User: A lone histidine sits in a largely beta-stranded site on a bacterial HicA-family toxin. How do mutations in a nanobody facing that site fare?

Target: MPKRLNAREIEAFLKKGGFVLVSQEGSHRKWMNRSTGRMVIVPMHQGKELPIGTMMSIIKGSGLSKDFFGL

Starting nanobody: EVQLVESGGGLVQPGGSLRLSCAASGVTYSNNTMGWFRQAPGKGREFVATHERFLGRVRTNYADSVKGRFTISRDNAGNSVYLQMNSLRAEDTAVYYCLFVAILSVDGGLVENYWGQGTQVTVSS

Predicted starting complex, target first:
Amino acid sequence: MPKRLNAREIEAFLKKGGFVLVSQEGSHRKWMNRSTGRMVIVPMHQGKELPIGTMMSIIKGSGLSKDFFGL
Amino acid sequence: EVQLVESGGGLVQPGGSLRLSCAASGVTYSNNTMGWFRQAPGKGREFVATHERFLGRVRTNYADSVKGRFTISRDNAGNSVYLQMNSLRAEDTAVYYCLFVAILSVDGGLVENYWGQGTQVTVSS
């Protein structure tokens, strides 16, 4: 079943995956895995669901599998 | 394509100082992060410091183990990043790697990571 995550859900999985929030500029929150140096940017637009392409780009950039995000 | 050249490593006594440099070429991104990671023999790579340019703002971040001793900075053009390392300790011995994170799409969440080849820092009496 196809599934979309909102920004808060993505950030919860990022935290479980070893990412920490390192900065925020307006609605954009930067997360970094301090063991791998991977960095992702999560756009936090008023609690809206992420576009599917943005969600998939964040997951890819994190280096974590789709399965890790329950997808 | 971004290419990174690190320099400034060497041998130094405990309590001493070194300044690392990393020159980036091929840089066309206004939003980016440059920084330093390090890897001691037999250990994983660990975060040291970052210097972020993002949406017109500059921010720095440091690992707790180096706060107050290390300072990250950039030249005015933003193509080189520096790490001033003061009050060096034996546990700072590592290969130091330069990191460049290109932000390709702010709203699309797309970034690319580039790494240098590393420069050795040895802190020994």

Reply: Every structure and binding change here is a computed prediction, not a lab measurement. Numbering runs sequentially along each chain, not by an antibody scheme. Mutations are always in the binder, and each trial is compared with the best design so far.

User: In CDR2, Arg59 forms a salt bridge with target Glu25. Any binding benefit from Arg59Tyr?

Reply: No predicted benefit or harm, so arginine stays. Tyrosine meets target Ser23 and hydrogen-bonds to Glu25 and the Gln24 backbone, perhaps offsetting the lost charge pairing.

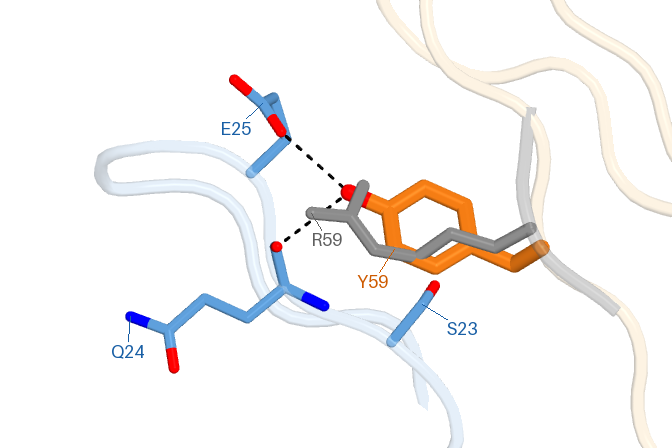
Arg59Tyr by target Ser23, Gln24 and Glu25, with the old side chain gray, the new orange and the target blue. Only one of the repeated predictions is pictured each time, with dashes for its possible hydrogen bonds; the text follows the consensus of the predictions, so the two can differ.

User: Thr50 in CDR2 rests against target Met32. Is Thr50Met a predicted gain-of-affinity substitution?

Reply: No, predicted affinity is about unchanged. Methionine also reaches target Val22 and Met39, but wider hydrophobic contact apparently isn't enough.

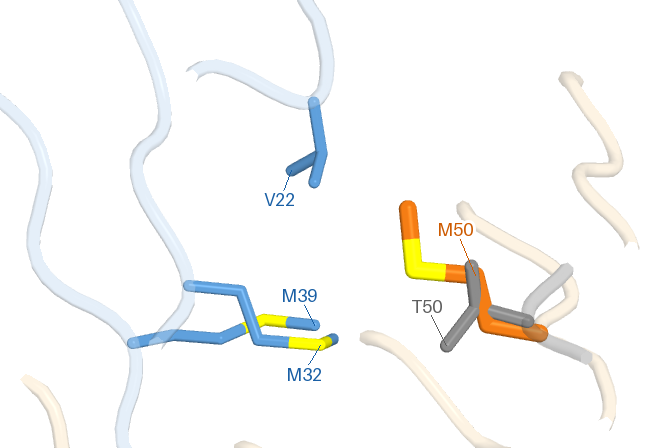
Thr50Met by target Val22, Met32 and Met39.

User: Leu55 in CDR2 touches target Glu25 and His28. Is weaker binding predicted with Leu55Ser?

Reply: No, comparable binding is expected. Serine makes no lasting contact, which suggests the leucine contributes little.

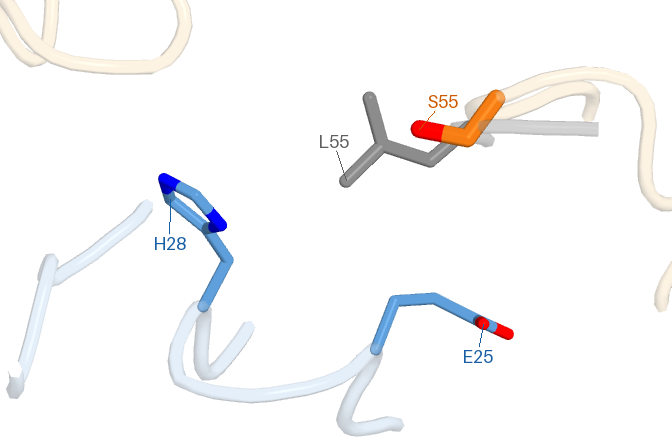
Leu55Ser by target Glu25 and His28.

User: Asn113 in CDR3 hydrogen-bonds to the target's Gly37 backbone, and Thr50 still meets Met32. Thr50Ile with Asn113Gln: keep, cut, or indifferent?

Reply: Keep; predicted binding improves, and both carry forward. Isoleucine stays on target Met32, while glutamine lies against Arg38. A fully nonpolar partner may suit the methionine, but neither mutation can take sole credit.

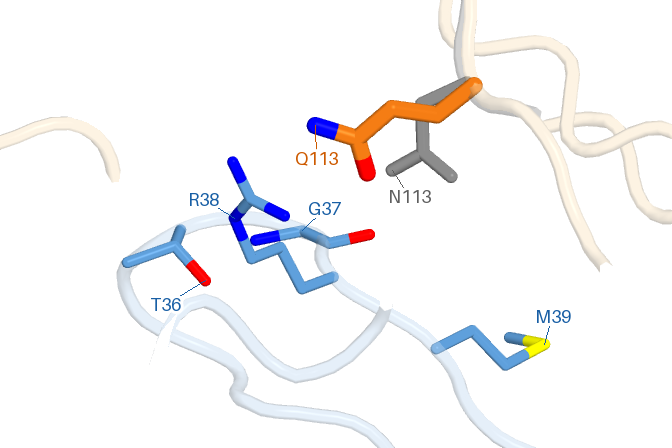
Asn113Gln by target Thr36, Gly37, Arg38 and Met39.

User: Thr33 in CDR1 hydrogen-bonds to target Lys30 and touches Met39; Arg57 in CDR2 lies against Glu25. Any benefit from Thr33Leu with Arg57His?

Reply: None; the pair is a predicted liability. Histidine hydrogen-bonds to target Glu25. Leucine shifts to Met32, which loses contact with binder Phe47 and Ile50, so crowding is a possible cause.

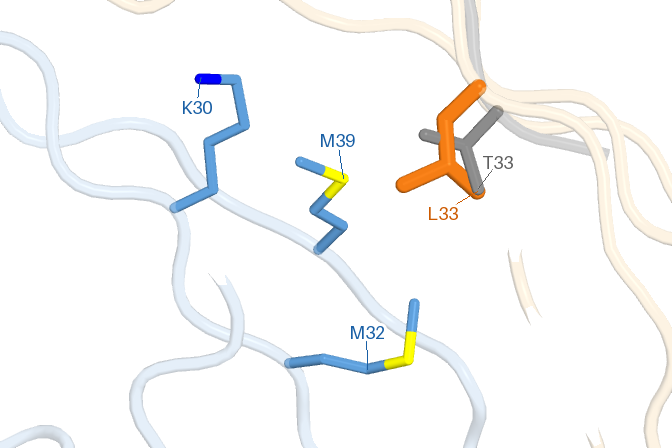
Thr33Leu by target Lys30, Met32 and Met39.

User: Ile103 in CDR3 sits on target Ile41, and Arg59 pairs with Glu25. Does Arg59Ile with Ile103Gln gain predicted affinity?

Reply: No, predicted affinity falls sharply. No reliable binding arrangement emerges, so new contacts can't be read. Removing a salt bridge and making a hydrophobic contact polar could each hurt.

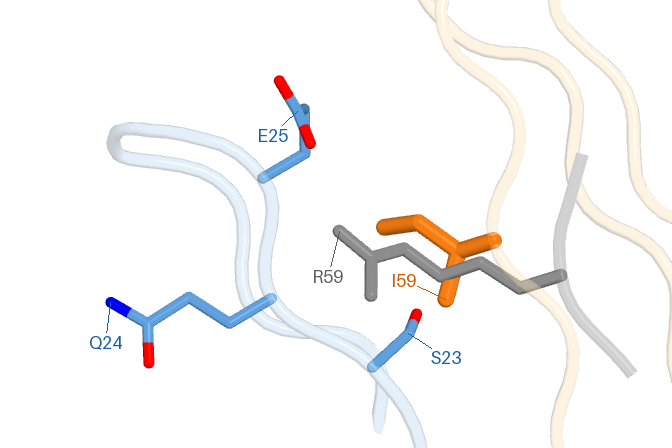
Arg59Ile by target Ser23, Gln24 and Glu25.

User: Leu110 in CDR3 only grazes target Ser57. Should one expect Leu110Tyr to bind less well?

Reply: Yes, far weaker binding is predicted. Tyrosine also just grazes that serine, so the contacts don't explain the drop.

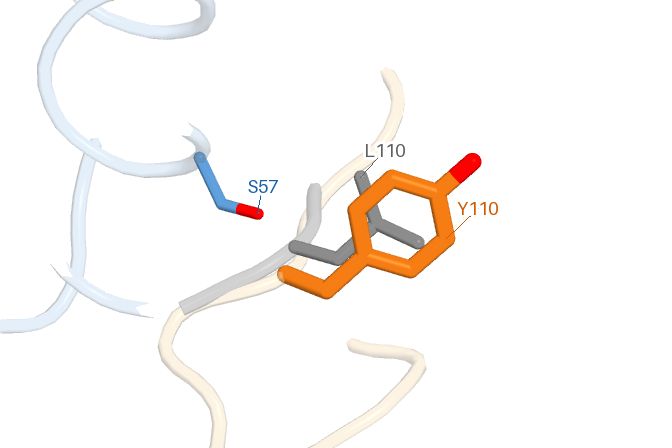
Leu110Tyr by target Ser57.

User: Asp107 in CDR3 hydrogen-bonds to target His28, with a backbone-mediated bond to Thr54. Your call on Asp107Thr?

Reply: Cut; modelled binding worsens. Threonine merely brushes target His28, Pro43 and Thr54. The carboxylate probably gives the histidine a partner that a short hydroxyl side chain can't match.

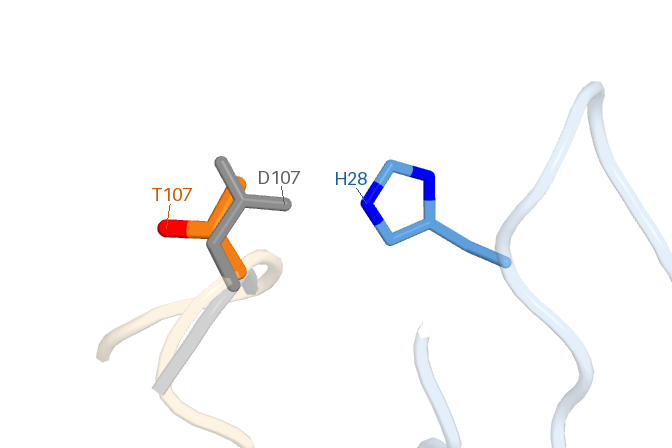
Asp107Thr by target His28.

User: Ile103 touches target Ile41, and Val111, also in CDR3, skims Met39 and Ile41. Any benefit from Ile103Arg with Val111Thr?

Reply: None; it's a large predicted liability, and the placement of the binder becomes uncertain. Both mutations bring polarity to a hydrophobic patch, a plausible cause, though their shares are unknown.

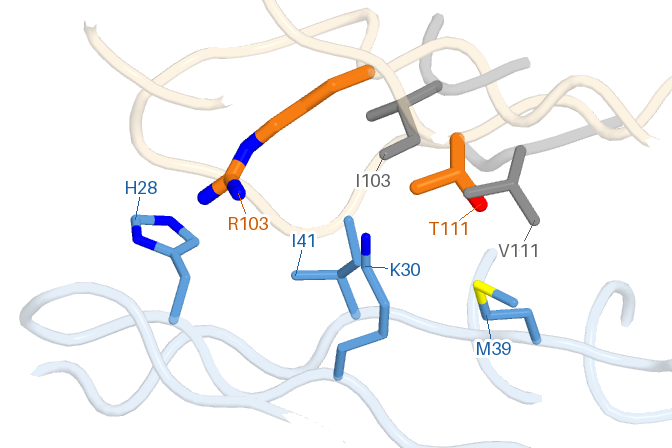
Ile103Arg and Val111Thr by target His28, Lys30, Met39 and Ile41.

User: Phe54 in CDR2 contacts target Glu25, His28, Lys30 and Ile41, while Arg59 pairs with Glu25. Does Phe54Asp with Arg59Lys raise computed affinity?

Reply: No, computed affinity holds about level. Aspartate forms a salt bridge with target Lys30, and lysine keeps the one to Glu25 while bonding to the Gln24 backbone. These polar contacts may compensate for the missing ring.

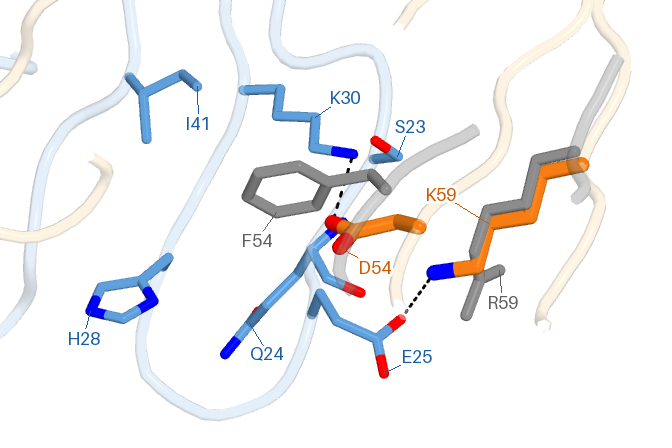
Phe54Asp and Arg59Lys by target Ser23, Gln24, Glu25, His28, Lys30 and Ile41.

User: Thr33 meets target Lys30 and Met39, and Val111 is only just within reach of Met39 and Ile41. Is weaker binding predicted for Thr33Val with Val111Met?

Reply: No, better binding is expected, and both join the best design so far. Valine gives up the hydrogen bond but keeps target Met39, while methionine spreads across Met39, Val40 and Ile41. Fuller hydrophobic coverage likely helps, though the mutations aren't separated.

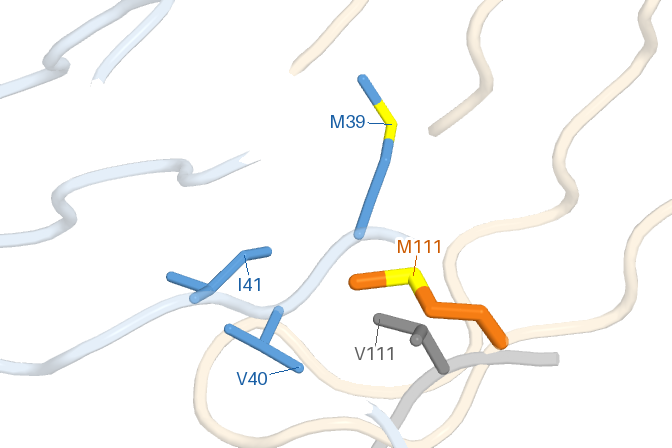
Val111Met by target Met39, Val40 and Ile41.

User: Asp107 now engages target His28 and Pro43, and neighboring Gly108 bonds backbone to backbone with Ile41. Keep or cut Asp107Tyr with Gly108Leu?

Reply: Cut; predicted binding is much worse. Both hardly reach the target's helical face around Thr54, and the flanking binder residues Val106 and Gly109 lose backbone bonds. The loop probably can't accommodate such bulk in its former position.

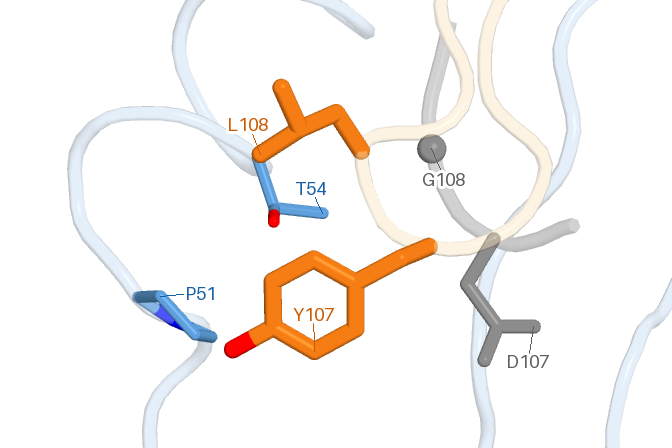
Asp107Tyr and Gly108Leu by target Pro51 and Thr54, with the old binder laid onto the new pose.

User: Ile103 now only brushes target Lys30 and Ile41. Any benefit from Ile103Val?

Reply: None; predicted binding weakens. Valine does settle against target Ile41, but binder residues 106 to 108 lose contacts, including backbone bonds. Isoleucine may help support the loop's shape.

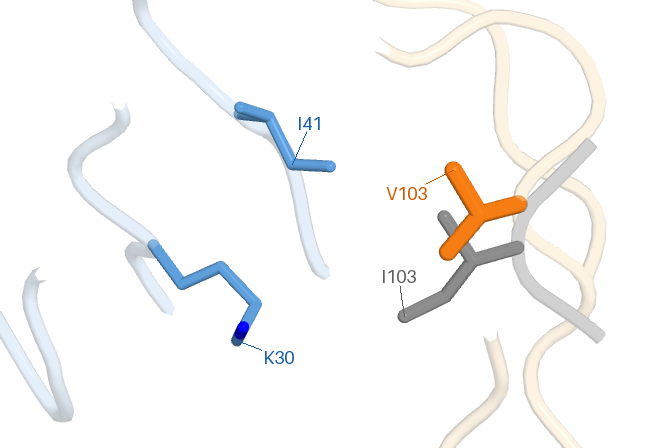
Ile103Val by target Lys30 and Ile41.

User: Arg57 lies against target Glu25 in a salt bridge. Is Arg57Asn a predicted gain-of-affinity substitution?

Reply: No, modelled affinity barely moves. Asparagine hydrogen-bonds to the same glutamate, so a neutral polar partner seems sufficient.

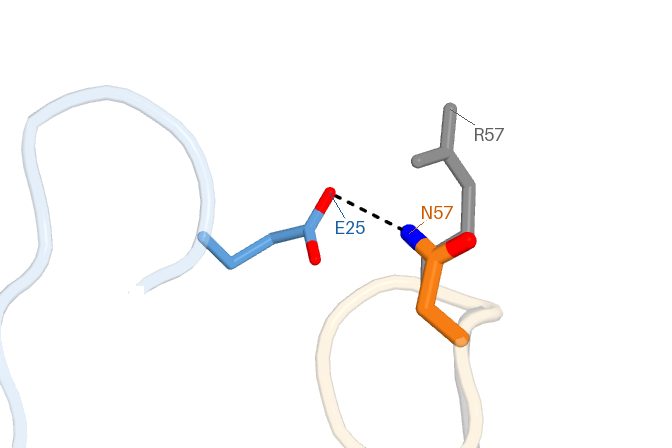
Arg57Asn by target Glu25.

User: Val33 rests on target Met39; Arg59 touches Ser23 and pairs with Glu25. Is Val33Met with Arg59His expected to bind less well?

Reply: No, similar binding is expected. Methionine leaves target Met39 and just skims Met32, while histidine keeps Ser23 and hydrogen-bonds to Glu25. Both may be tolerated, or their effects may cancel.

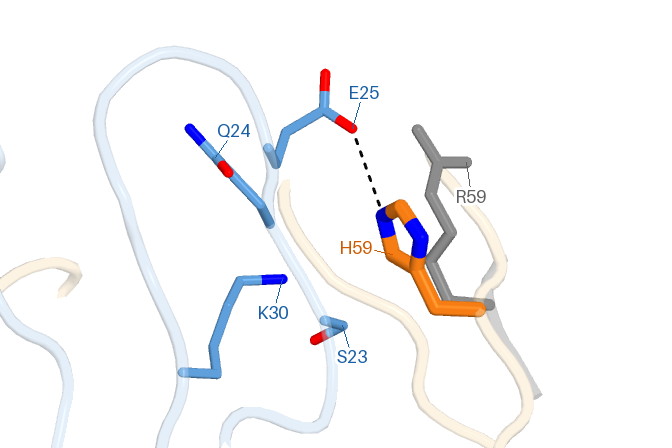
Arg59His by target Ser23, Gln24, Glu25 and Lys30.

User: Arg59 still has those contacts. What's the call on Arg59Tyr in the current background?

Reply: Keep; predicted binding improves, so tyrosine carries forward. It lies against target Ser23 and Glu25 and hydrogen-bonds to the latter, while binder Ile103 gains contact with Met39. The same mutation was neutral earlier, so its value apparently depends on the mutations adopted since.

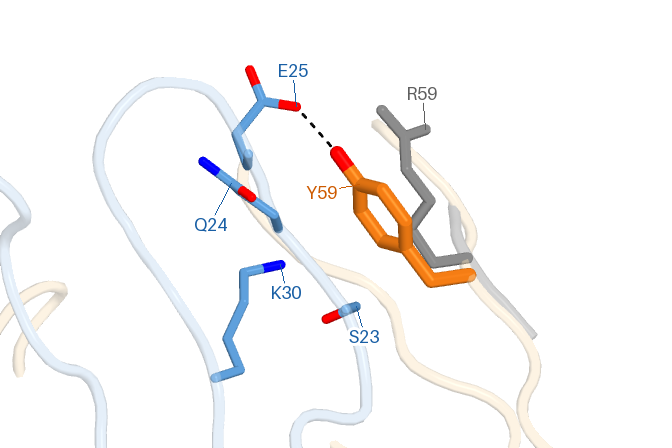
Arg59Tyr by target Ser23, Gln24, Glu25 and Lys30.

User: Ile50 nestles against target Val22 and Met32. Any benefit from Ile50His?

Reply: None; it's a predicted liability. Histidine touches the same residues, but its polar ring probably suits these greasy neighbors less well.

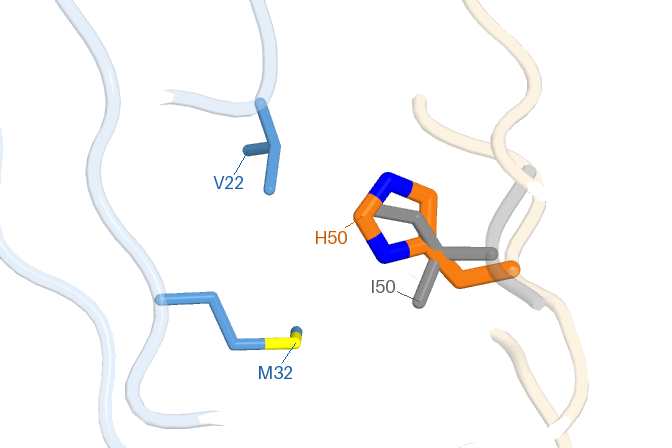
Ile50His by target Val22 and Met32.

User: Glu52 in CDR2 hydrogen-bonds to target Ser23 and pairs with Lys30, while Gly108 holds the Ile41 backbone. Does Glu52Asp with Gly108Asp gain modelled affinity?

Reply: No, predicted affinity drops steeply. Asp52 preserves the glutamate's contacts, whereas Asp108 loses the backbone bond and scarcely reaches target Ser57. That casts suspicion on replacing glycine, without isolating it.

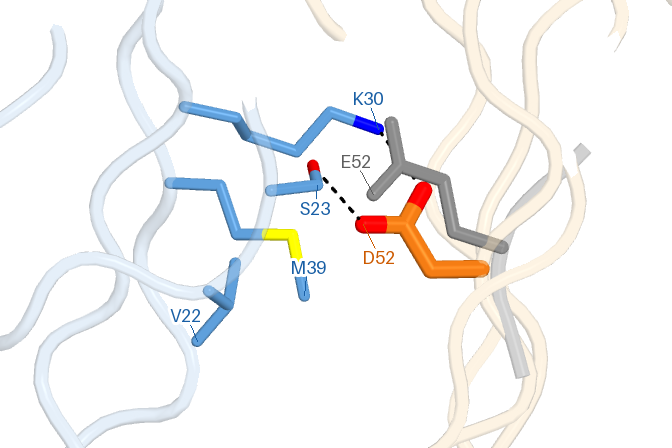
Glu52Asp by target Val22, Ser23, Lys30 and Met39.

User: Val33 touches target Met39, and Arg57 pairs with Glu25. Is Val33Leu with Arg57Leu expected to bind less well?

Reply: Yes, much weaker binding is predicted. Leu33 spans target Met32 and Met39, but binder Val101 loses Met39. Leu57 touches Glu25 without any polar bond. Crowding at one position and a lost polar partner at the other could both contribute.

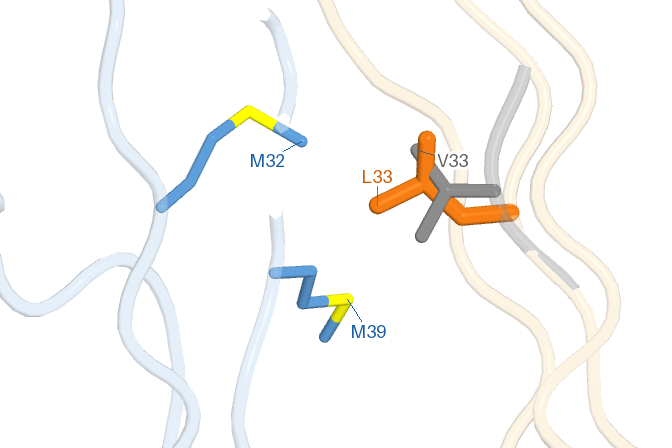
Val33Leu by target Met32 and Met39.

User: Which design comes out best overall?

Reply: The one with Thr33Val, Thr50Ile, Arg59Tyr, Val111Met and Asn113Gln. It is predicted to bind far better than the start, with a confidently modelled interface.

Final nanobody: EVQLVESGGGLVQPGGSLRLSCAASGVTYSNNVMGWFRQAPGKGREFVAIHERFLGRVYTNYADSVKGRFTISRDNAGNSVYLQMNSLRAEDTAVYYCLFVAILSVDGGLMEQYWGQGTQVTVSS

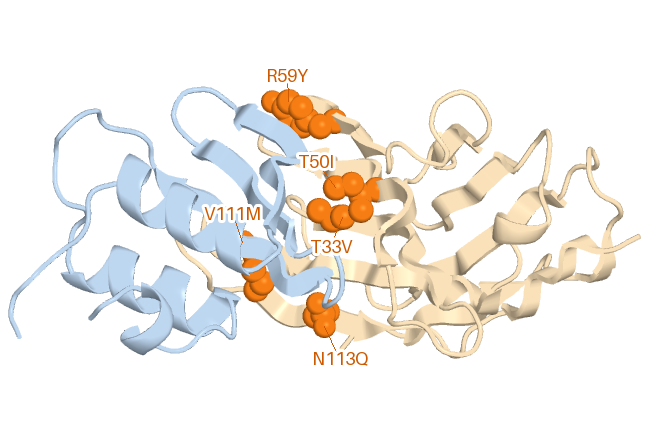
The final complex, with the target pale blue, the binder pale orange and side chains that differ from the start as orange spheres.

User: What does this target want from a binder?

Reply: The predictions favor nonpolar cover for target Val22, Met32, Met39 and Ile41. Binder Val33, Ile50, Ile103 and Met111 supply it, alongside Leu99, Val101 and framework Phe37 and Phe47.

They also favor polar partners nearby: binder Glu52 for target Ser23 and Lys30, Asp107 for His28, and hydrogen-bond donors at 57 and 59 for Glu25, with tyrosine preferred at 59 in the improved background. Binder Gly108 bonds to the target's Ile41 backbone, and Gln113 to that of Thr36 and Gly37. Positions 54 and 55 look more forgiving.

The predictions argue against histidine at 50, valine at 103, threonine at 107 and tyrosine at 110. On the less certain evidence of paired mutations, they also disfavor leucine at 33, polar residues at 103, purely hydrophobic ones at 57 or 59, and replacing Gly108.